Reshaping a nanobody against bacterial AhpD

The nanobody covered a mostly helical surface of the bacterial alkyl hydroperoxide reductase AhpD, formed by the N-terminal helix and its short tail, a helix farther along the chain, and a stretch near the C terminus.

The target sequence was: MGNSPAALNAYLAMSGALAEGDLKPADREAVYLAVSVGNGCQYCVSAHTVIAKKAGLLEEETLAVRRFESPDAKRAALLEFVRKVIAAKGFVADAEIEAVRTAGYSSGQIAEAVGYIGLATFSNLFNHVNDTELDFPAAKELES

The starting nanobody was: EVQLVESGGGLVQAGGSLRLSCVASGITFALLVAAWYRQPPGNERDWVATIANFGTLYADSVKGRFTVSRDNAKNTLYLQMNSLEPEDTATYYCWDFFLNIWGQGTLVTVSS

A model of the two together, with the target as the first chain:
Amino acid sequence: MGNSPAALNAYLAMSGALAEGDLKPADREAVYLAVSVGNGCQYCVSAHTVIAKKAGLLEEETLAVRRFESPDAKRAALLEFVRKVIAAKGFVADAEIEAVRTAGYSSGQIAEAVGYIGLATFSNLFNHVNDTELDFPAAKELES
Amino acid sequence: EVQLVESGGGLVQAGGSLRLSCVASGITFALLVAAWYRQPPGNERDWVATIANFGTLYADSVKGRFTVSRDNAKNTLYLQMNSLEPEDTATYYCWDFFLNIWGQGTLVTVSS
């Protein structure tokens, strides 16, 4: 069990700074949720499914986002970029960055999306290291 | 939907103790990253304490006297308040970081 004020401060400071950015709440939560599924954090997936719905995503969209998909073409491009960043550990081609810009995201929003990959991964890994059990109802199953 | 309900407030003499509870309902994980705030009469809400799996933080004014904890099985956040002072008089609120929701508050009055 980790009990570090510095670690908590770091997480909250990063979250607070990104929350002041230009990436919209629905996009932020879509990235967070998709990353959390990719990292296998059931605890985080359950939390962020609820938060994503508060940010305006319908239940069906939260399921699509967990597969790095969206019925919104702009958000789908963002999630494809995020998927590639995770898979390649950031070593993406210039064309992949340009695709997300062409879909309508500014360079700042793209940087913020990478920030949300880091923020989500931070909490995903801490929950794994702390062996956090899901002791409340899980989010709906993804395995459709 | 998801609701936060505080309880355990009341009138207590200076030097005494109280334990506040915040129960989350609506049948999801809640209070994974959560905080206590307080609003003294006629003043703004002040941060008191924050808890997550990886740490706790306390305002300087309560450090050493207050302890935040939680029971995930009961979906409940606690604030143990010891060595209470009249300046601790306030309505105490719990707050869920991820959901950005507040409880309705529980009043603590500390008499001298």
């Amino acid at each position: 069990m980790g009990n570090s004020p510095a670690a908590l401060n770091a997480y909250l400071a990063m979250s607070g700074a990104l929350a002041e950015g230009d990436l919209k709440p629905a996009d932020r939560e879509a990235v967070y949720l998709a990353v959390s599924v990719g990292n296998g954090c059931q605890y985080c997936v359950s939390a962020h499914t609820v938060i994503a719905k508060k940010a305006g995503l319908l239940e069906e969209e939260t399921l699509a986002v967990r597969r790095f998909e969206s019925p919104d073409a702009k958000r789908a491009a963002l999630l494809e970029f995020v998927r590639k960043v995770i898979a390649a550990k950031g070593f993406v081609a210039d064309a992949e960055i340009e695709a997300v810009r062409t879909a309508g995201y500014s360079s700042g929003q793209i940087a913020e999306a990478v920030g949300y990959i880091g923020l989500a991964t931070f909490s995903n890994l801490f929950n794994h290291v702390n062996d956090t059990e899901l002791d409340f109802p899980a989010a709906k199953e993804l395995e459709s | 939907e998801v609701q936060l309900v505080e309880s355990g407030g009341g009138l207590v003499q200076a030097g005494g103790s109280l334990r506040l509870s915040c129960v989350a309902s609506g049948i999801t994980f809640a209070l994974l990253v959560a905080a206590w705030y307080r609003q003294p009469p006629g003043n703004e809400r002040d941060w008191v304490a924050t808890i997550a799996n990886f740490g706790t933080l306390y305002a300087d004014s309560v450090k050493g006297r207050f302890t935040v904890s939680r029971d995930n099985a009961k979906n409940t956040l606690y604030l143990q308040m010891n060595s209470l002072e009249p300046e601790d008089t306030a309505t105490y609120y719990c707050w869920d970081f991820f959901l950005n929701i507040w409880g309705q508050g529980t009043l603590v009055t500390v008499s001298s």

Residues are numbered sequentially along each chain, without an antibody numbering scheme. All structures and outcomes here came from computational prediction, and none was measured in an assay. Each trial was made from the best design so far, called the parent, and compared with it.

The first trial changed alanine 52 to methionine in CDR2 and phenylalanine 98 to leucine in CDR3. The alanine had grazed the target's Leu8, while the ring lay against its Tyr11, His48 and Ile51. Predicted binding was diminished, and the starting design stayed. No reliable pose emerged, so crowding at 52 and lost aromatic contact at 98 were both possible causes.

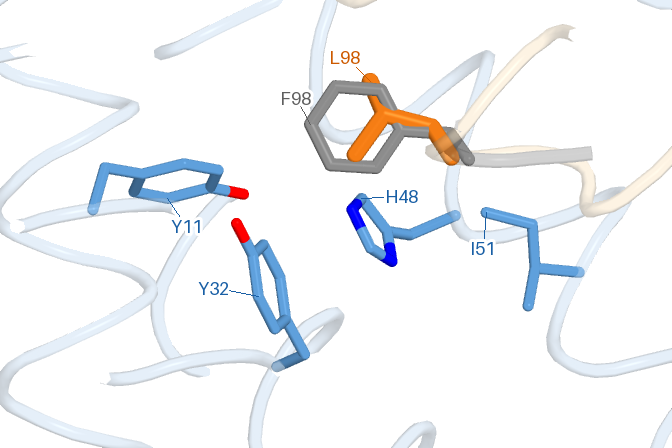
Phenylalanine 98 to leucine beside target Tyr11, Tyr32, His48 and Ile51, with the old side chain gray, the new one orange and the target's residues blue. Here and below, any dashes link polar atoms that lie close in one sampled model; a bond that most other predictions lack is treated as absent in the text.

Trial 2 combined leucine 57 to proline with phenylalanine 97 to lysine. The leucine had rested on target Pro5, Leu8 and Asn9, and the phenylalanine on Leu12 and Ser15. The variant underperformed the parent in the prediction and could not be placed with confidence. Proline may have strained CDR2, or a charge may have suited the target's Leu12 poorly.

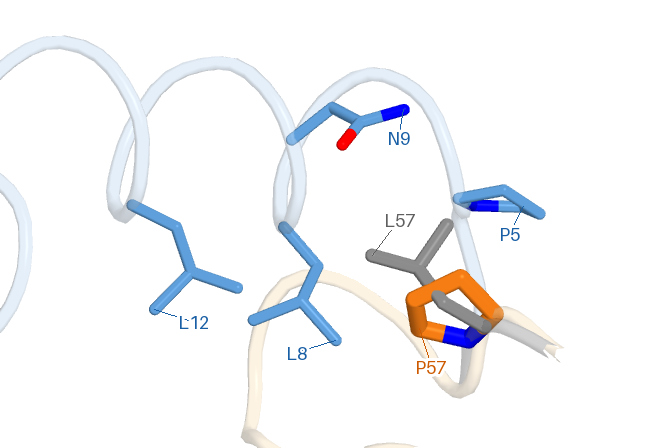
Leucine 57 to proline, laid onto the parent's pose, near target Pro5, Leu8, Asn9 and Leu12.

Trial 3 changed only phenylalanine 97 to tyrosine, at the ring touching target Leu12 and Ser15. Compared with the parent, the variant gained predicted affinity, and it was carried forward. Tyrosine kept both contacts and added a hydrogen bond to Ser15. That bond probably explained the gain, since a ring bearing a hydroxyl can serve both a greasy neighbor and a polar one.

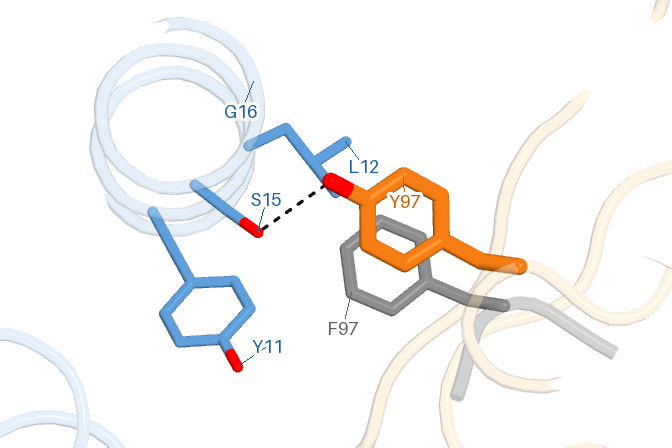
Phenylalanine 97 to tyrosine beside target Tyr11, Leu12, Ser15 and Gly16.

Trial 4 brought together phenylalanine 29 to tyrosine, glycine 55 to threonine and leucine 57 to glutamine. The CDR1 ring had contacted target Tyr43 and Ser46, the glycine had skimmed the N-terminal tail and Leu8, and the leucine had covered Pro5, Leu8 and Asn9. Modelled binding was greatly weakened, and the set was dropped. Without a dependable pose, no single mutation could be blamed, though two of them put polar groups near the target's nonpolar Leu8.

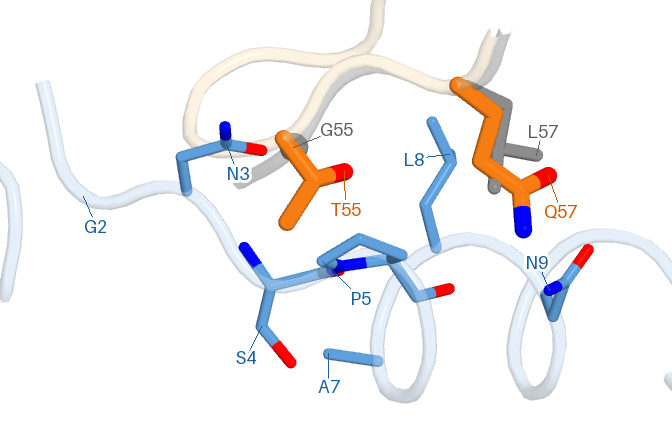
Leucine 57 to glutamine and glycine 55 to threonine, laid onto the parent's pose, along target Gly2 to Pro5 and Ala7 to Asn9.

Trial 5 paired phenylalanine 29 to leucine with phenylalanine 98 to tyrosine. The first ring had met target Tyr43 and Ser46, and the second Tyr11, His48 and Ile51. This binder was predicted to outperform the parent and replaced it. Its Leu29 made no consistent contact, whereas its Tyr98 kept the old packing and formed hydrogen bonds to target Tyr11 and Tyr32. The new hydroxyl seemed the likelier contributor, but neither mutation was tested alone.

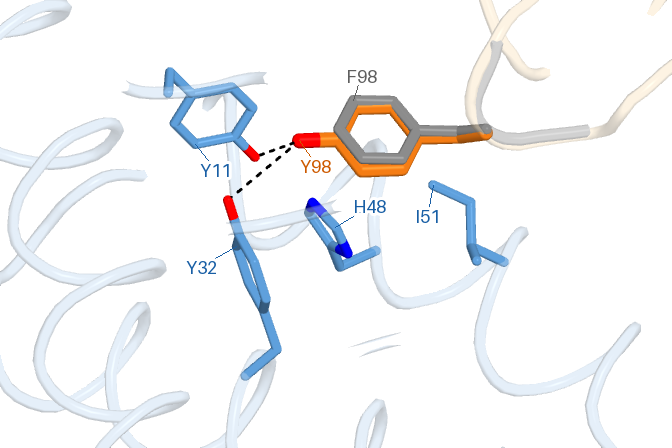
Phenylalanine 98 to tyrosine among target Tyr11, Tyr32, His48 and Ile51.

Trial 6 made leucine 32 to lysine and phenylalanine 54 to isoleucine. The leucine had leaned on target Tyr43 and Ala47. The phenylalanine had sat among Ala7, Leu8, Tyr11, Phe122, Ser123 and Phe126, its backbone hydrogen-bonded to that of Ser4. Relative to the parent, the loss of predicted affinity was large, and the pair was discarded. The pose was uncertain. Lysine brought charge to a hydrophobic contact, and the short, branched isoleucine may have filled the ring's pocket badly.

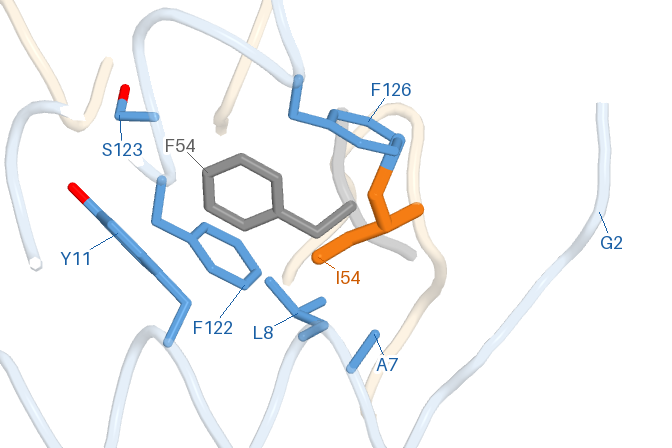
Phenylalanine 54 to isoleucine near target Ala7, Leu8, Tyr11, Phe122, Ser123 and Phe126.

Trial 7 examined valine 33 to asparagine with tyrosine 97 to phenylalanine. The valine had brushed target Tyr11 and Leu12, and the tyrosine had held Leu12 and Ser15. Computed binding was sharply reduced, with no trustworthy pose, and the parent stood. The reversion removed a useful hydroxyl, but the starting design had docked without it, so the polar asparagine probably did harm too.

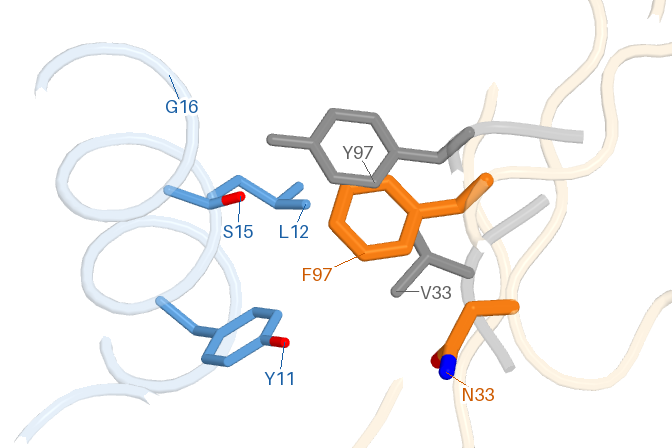
Tyrosine 97 to phenylalanine and valine 33 to asparagine near target Tyr11, Leu12, Ser15 and Gly16.

Trial 8 tried leucine 32 to isoleucine, against target Tyr43 and Ala47, and leucine 57 to methionine, against Pro5, Leu8 and Asn9. The variant was predicted to do worse than the parent and was set aside. Both new side chains kept the same partners, and binder Leu29 picked up target Ser46 and Ala47. However, binder Tyr98 lost its bond to target Tyr32, and binder Leu99 left target Ile51. These conservative mutations may have shifted the nanobody at the expense of CDR3.

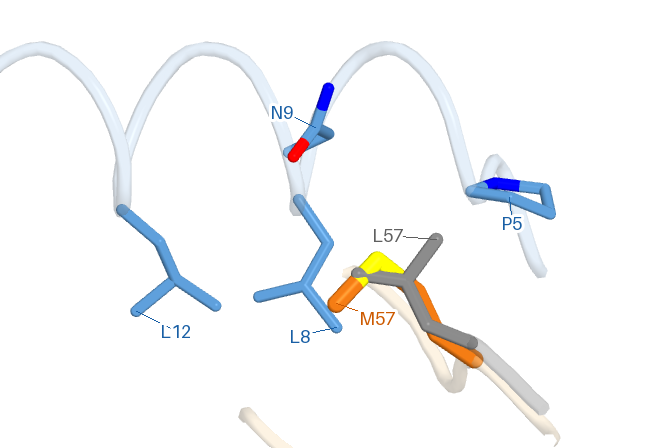
Leucine 57 to methionine beside target Pro5, Leu8, Asn9 and Leu12.

Trial 9 joined leucine 32 to lysine with asparagine 53 to arginine. The leucine had touched target Tyr43 and Ala47, while the asparagine had hydrogen-bonded to Asn127 and, through a backbone bond, to Asn130. Predicted affinity fell far below the parent's, and neither mutation was kept. No credible pose was found. Lysine 32 had now appeared in two large losses, although arginine could also have been too long for the asparagine's bonds.

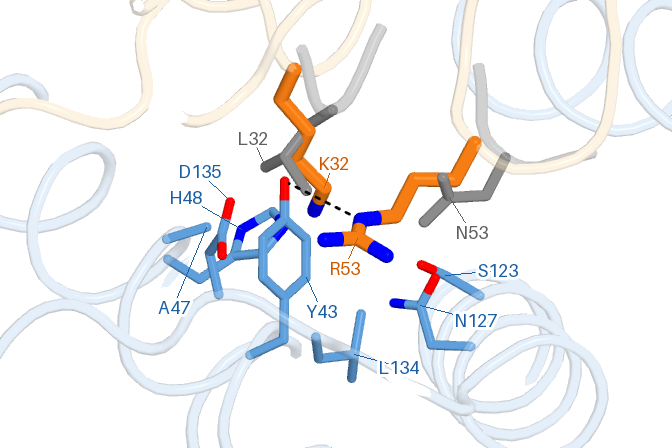
Asparagine 53 to arginine and leucine 32 to lysine near target Tyr43, Ala47, His48, Asn127 and Asp135.

Trial 10 changed isoleucine 27 to phenylalanine and tyrosine 97 to asparagine. The isoleucine had touched target Val50, and the tyrosine Leu12 and Ser15. Binding was predicted to suffer badly, so the parent remained. The complex was poorly defined. Asparagine can form hydrogen bonds but probably lacked the tyrosine's reach and nonpolar face, and the bulkier residue 27 may have added to the damage.

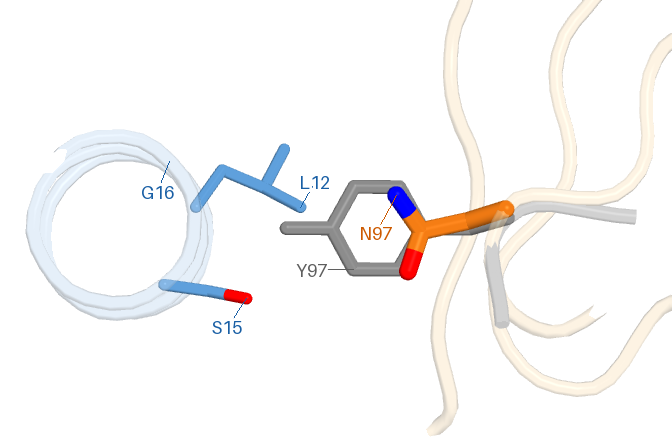
Tyrosine 97 to asparagine beside target Leu12, Ser15 and Gly16.

Trial 11 tested threonine 56 to isoleucine, where the threonine had only glanced off target Pro5 and Leu8. The binder performed like the parent in the prediction and was not adopted. Isoleucine lay against target Asn3, with a backbone hydrogen bond to it. Such contacts with a probably flexible tail may have been worth little.

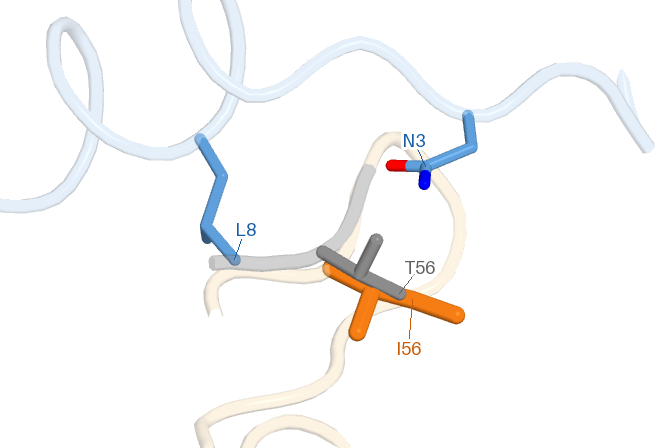
Threonine 56 to isoleucine near target Asn3 and Leu8.

Trial 12 combined threonine 28 to alanine with glycine 55 to tyrosine. The threonine had no lasting target contact, and the glycine lay just within reach of Gly2, Asn3, Ser4 and Leu8. Compared with the parent, the variant lost much predicted affinity and was dropped. It had no convincing pose. The tyrosine was the likelier cause, because the turn may have needed glycine's small size or backbone freedom.

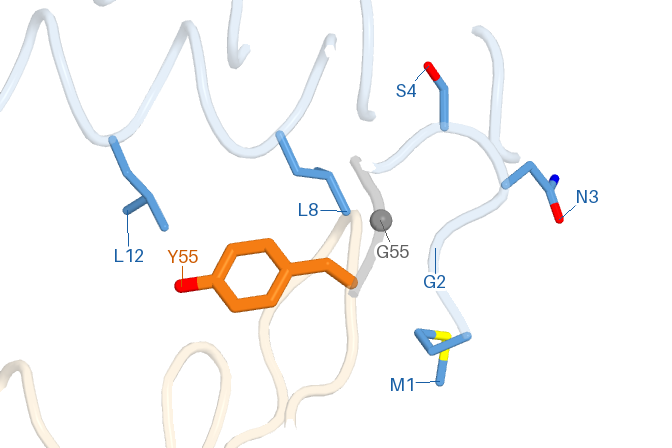
Glycine 55 to tyrosine near target Met1 to Ser4, Leu8 and Leu12.

Trial 13 made leucine 29 to phenylalanine, leucine 32 to proline and phenylalanine 54 to methionine. The first leucine had no regular partner, the second touched target Tyr43 and Ala47, and the ring occupied the pocket between Leu8 and Phe126. Predicted binding was enhanced, and this became the parent. The restored Phe29 covered target Ser46, Ala47 and Val50, and proline kept the leucine's partners. Methionine retained the Ser4 backbone bond and most pocket contacts, losing Phe122 and Ser123. Binder Ala30 gained a backbone hydrogen bond to target Tyr43, and binder Thr56 a hydrogen bond to target Asn3. Proline may have steadied CDR1, but its share was not isolated.

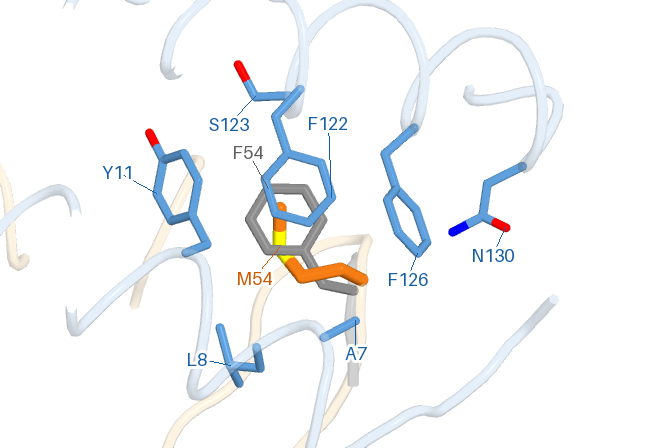
Phenylalanine 54 to methionine among target Ala7, Leu8, Tyr11, Phe122, Ser123 and Phe126.

Trial 14 reverted methionine 54 to phenylalanine, at the side chain touching target Ala7, Leu8, Tyr11 and Phe126. The variant was predicted to match the parent, so methionine stayed. The ring regained target Phe122 and Ser123 without evident benefit. The pocket apparently accepted either residue, which pointed to the CDR1 mutations as the source of the preceding gain.

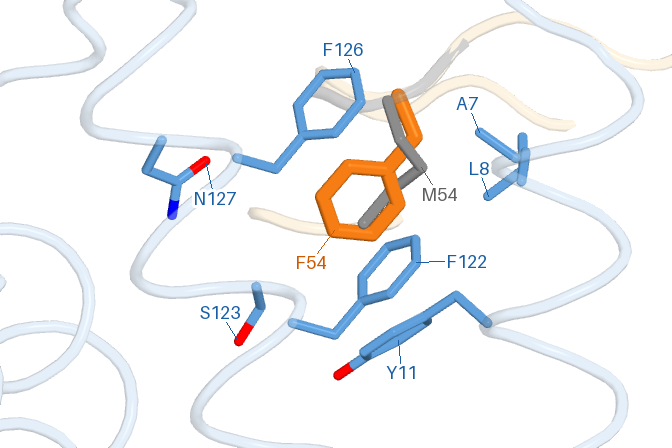
Methionine 54 to phenylalanine among target Ala7, Leu8, Tyr11, Phe122, Ser123 and Phe126.

Trial 15 paired asparagine 53 to valine with glycine 55 to proline. The asparagine had bonded to target Asn127, Thr132 and Asn130, and the glycine had grazed Asn3, Ser4 and Leu8. Against the parent, computed affinity dropped steeply, and the pair was rejected. No pose could be trusted. Valine cannot make side-chain hydrogen bonds and proline restricts the backbone, so either could have disrupted CDR2.

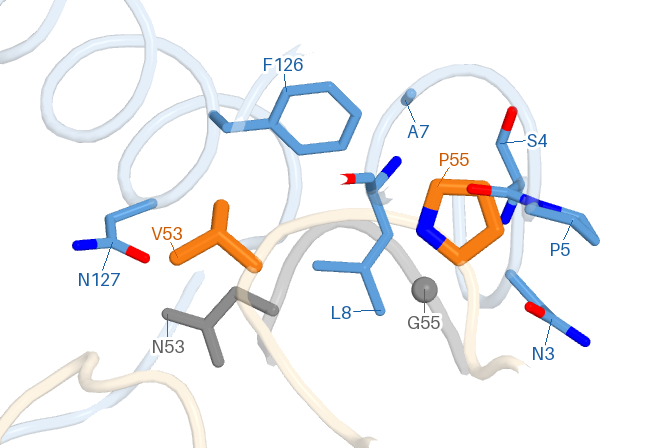
Asparagine 53 to valine and glycine 55 to proline, laid onto the parent's pose, near target Asn3, Ser4, Leu8, Phe126 and Asn127.

Trial 16 combined alanine 30 to leucine with threonine 56 to isoleucine. The alanine had a backbone hydrogen bond to target Tyr43, and the threonine had both backbone and side-chain bonds to Asn3. Modelled binding was improved, and both mutations were kept. The backbone bonds survived, isoleucine traded the side-chain bond for packing against Asn3, and binder Leu31 newly touched target Ala47. Isoleucine 56 had been neutral in an earlier parent, so leucine 30 may have helped seat CDR1, though it was never tried alone.

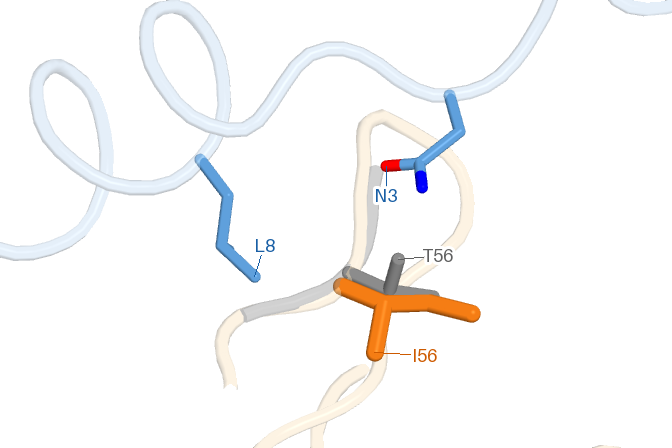
Threonine 56 to isoleucine beside target Asn3 and Leu8.

That design was the best overall. It was predicted to bind far better than the start, although its interface was modelled with only moderate confidence.

Its sequence was: EVQLVESGGGLVQAGGSLRLSCVASGITFLLPVAAWYRQPPGNERDWVATIANMGILYADSVKGRFTVSRDNAKNTLYLQMNSLEPEDTATYYCWDYYLNIWGQGTLVTVSS

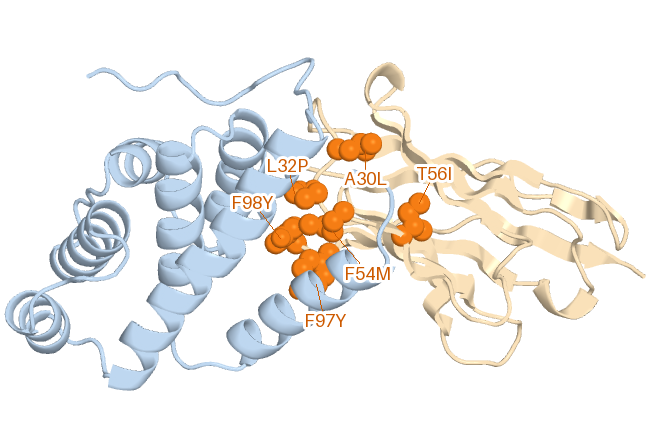
The final complex, with the target pale blue, the binder pale orange and the side chains that differ from the start as orange spheres.

For this target, the predictions favored tyrosines at binder positions 97 and 98, packing against the helices while hydrogen-bonding to target Ser15 and Tyr11. The clearest evidence was at 97, where the hydroxyl was tested alone. In CDR2, they favored methionine or phenylalanine at 54 for the pocket between target Leu8 and Phe126, asparagine at 53 for target Asn127 and Thr132, glycine at 55, and leucine at 57 over target Pro5 and Leu8. Position 56 accepted threonine or isoleucine. In CDR1, they favored a nonpolar face, with Phe29, Leu31 and Pro32 against the target helix bearing Tyr43, Ala47 and Val50, and Leu30 alongside.

They argued against lysine at binder positions 32 or 97, losing the ring at 97 or 98, adding polarity at 33 or 57, and replacing Asn53 or Gly55. Those warnings all came from combined mutations, so each remained an inference.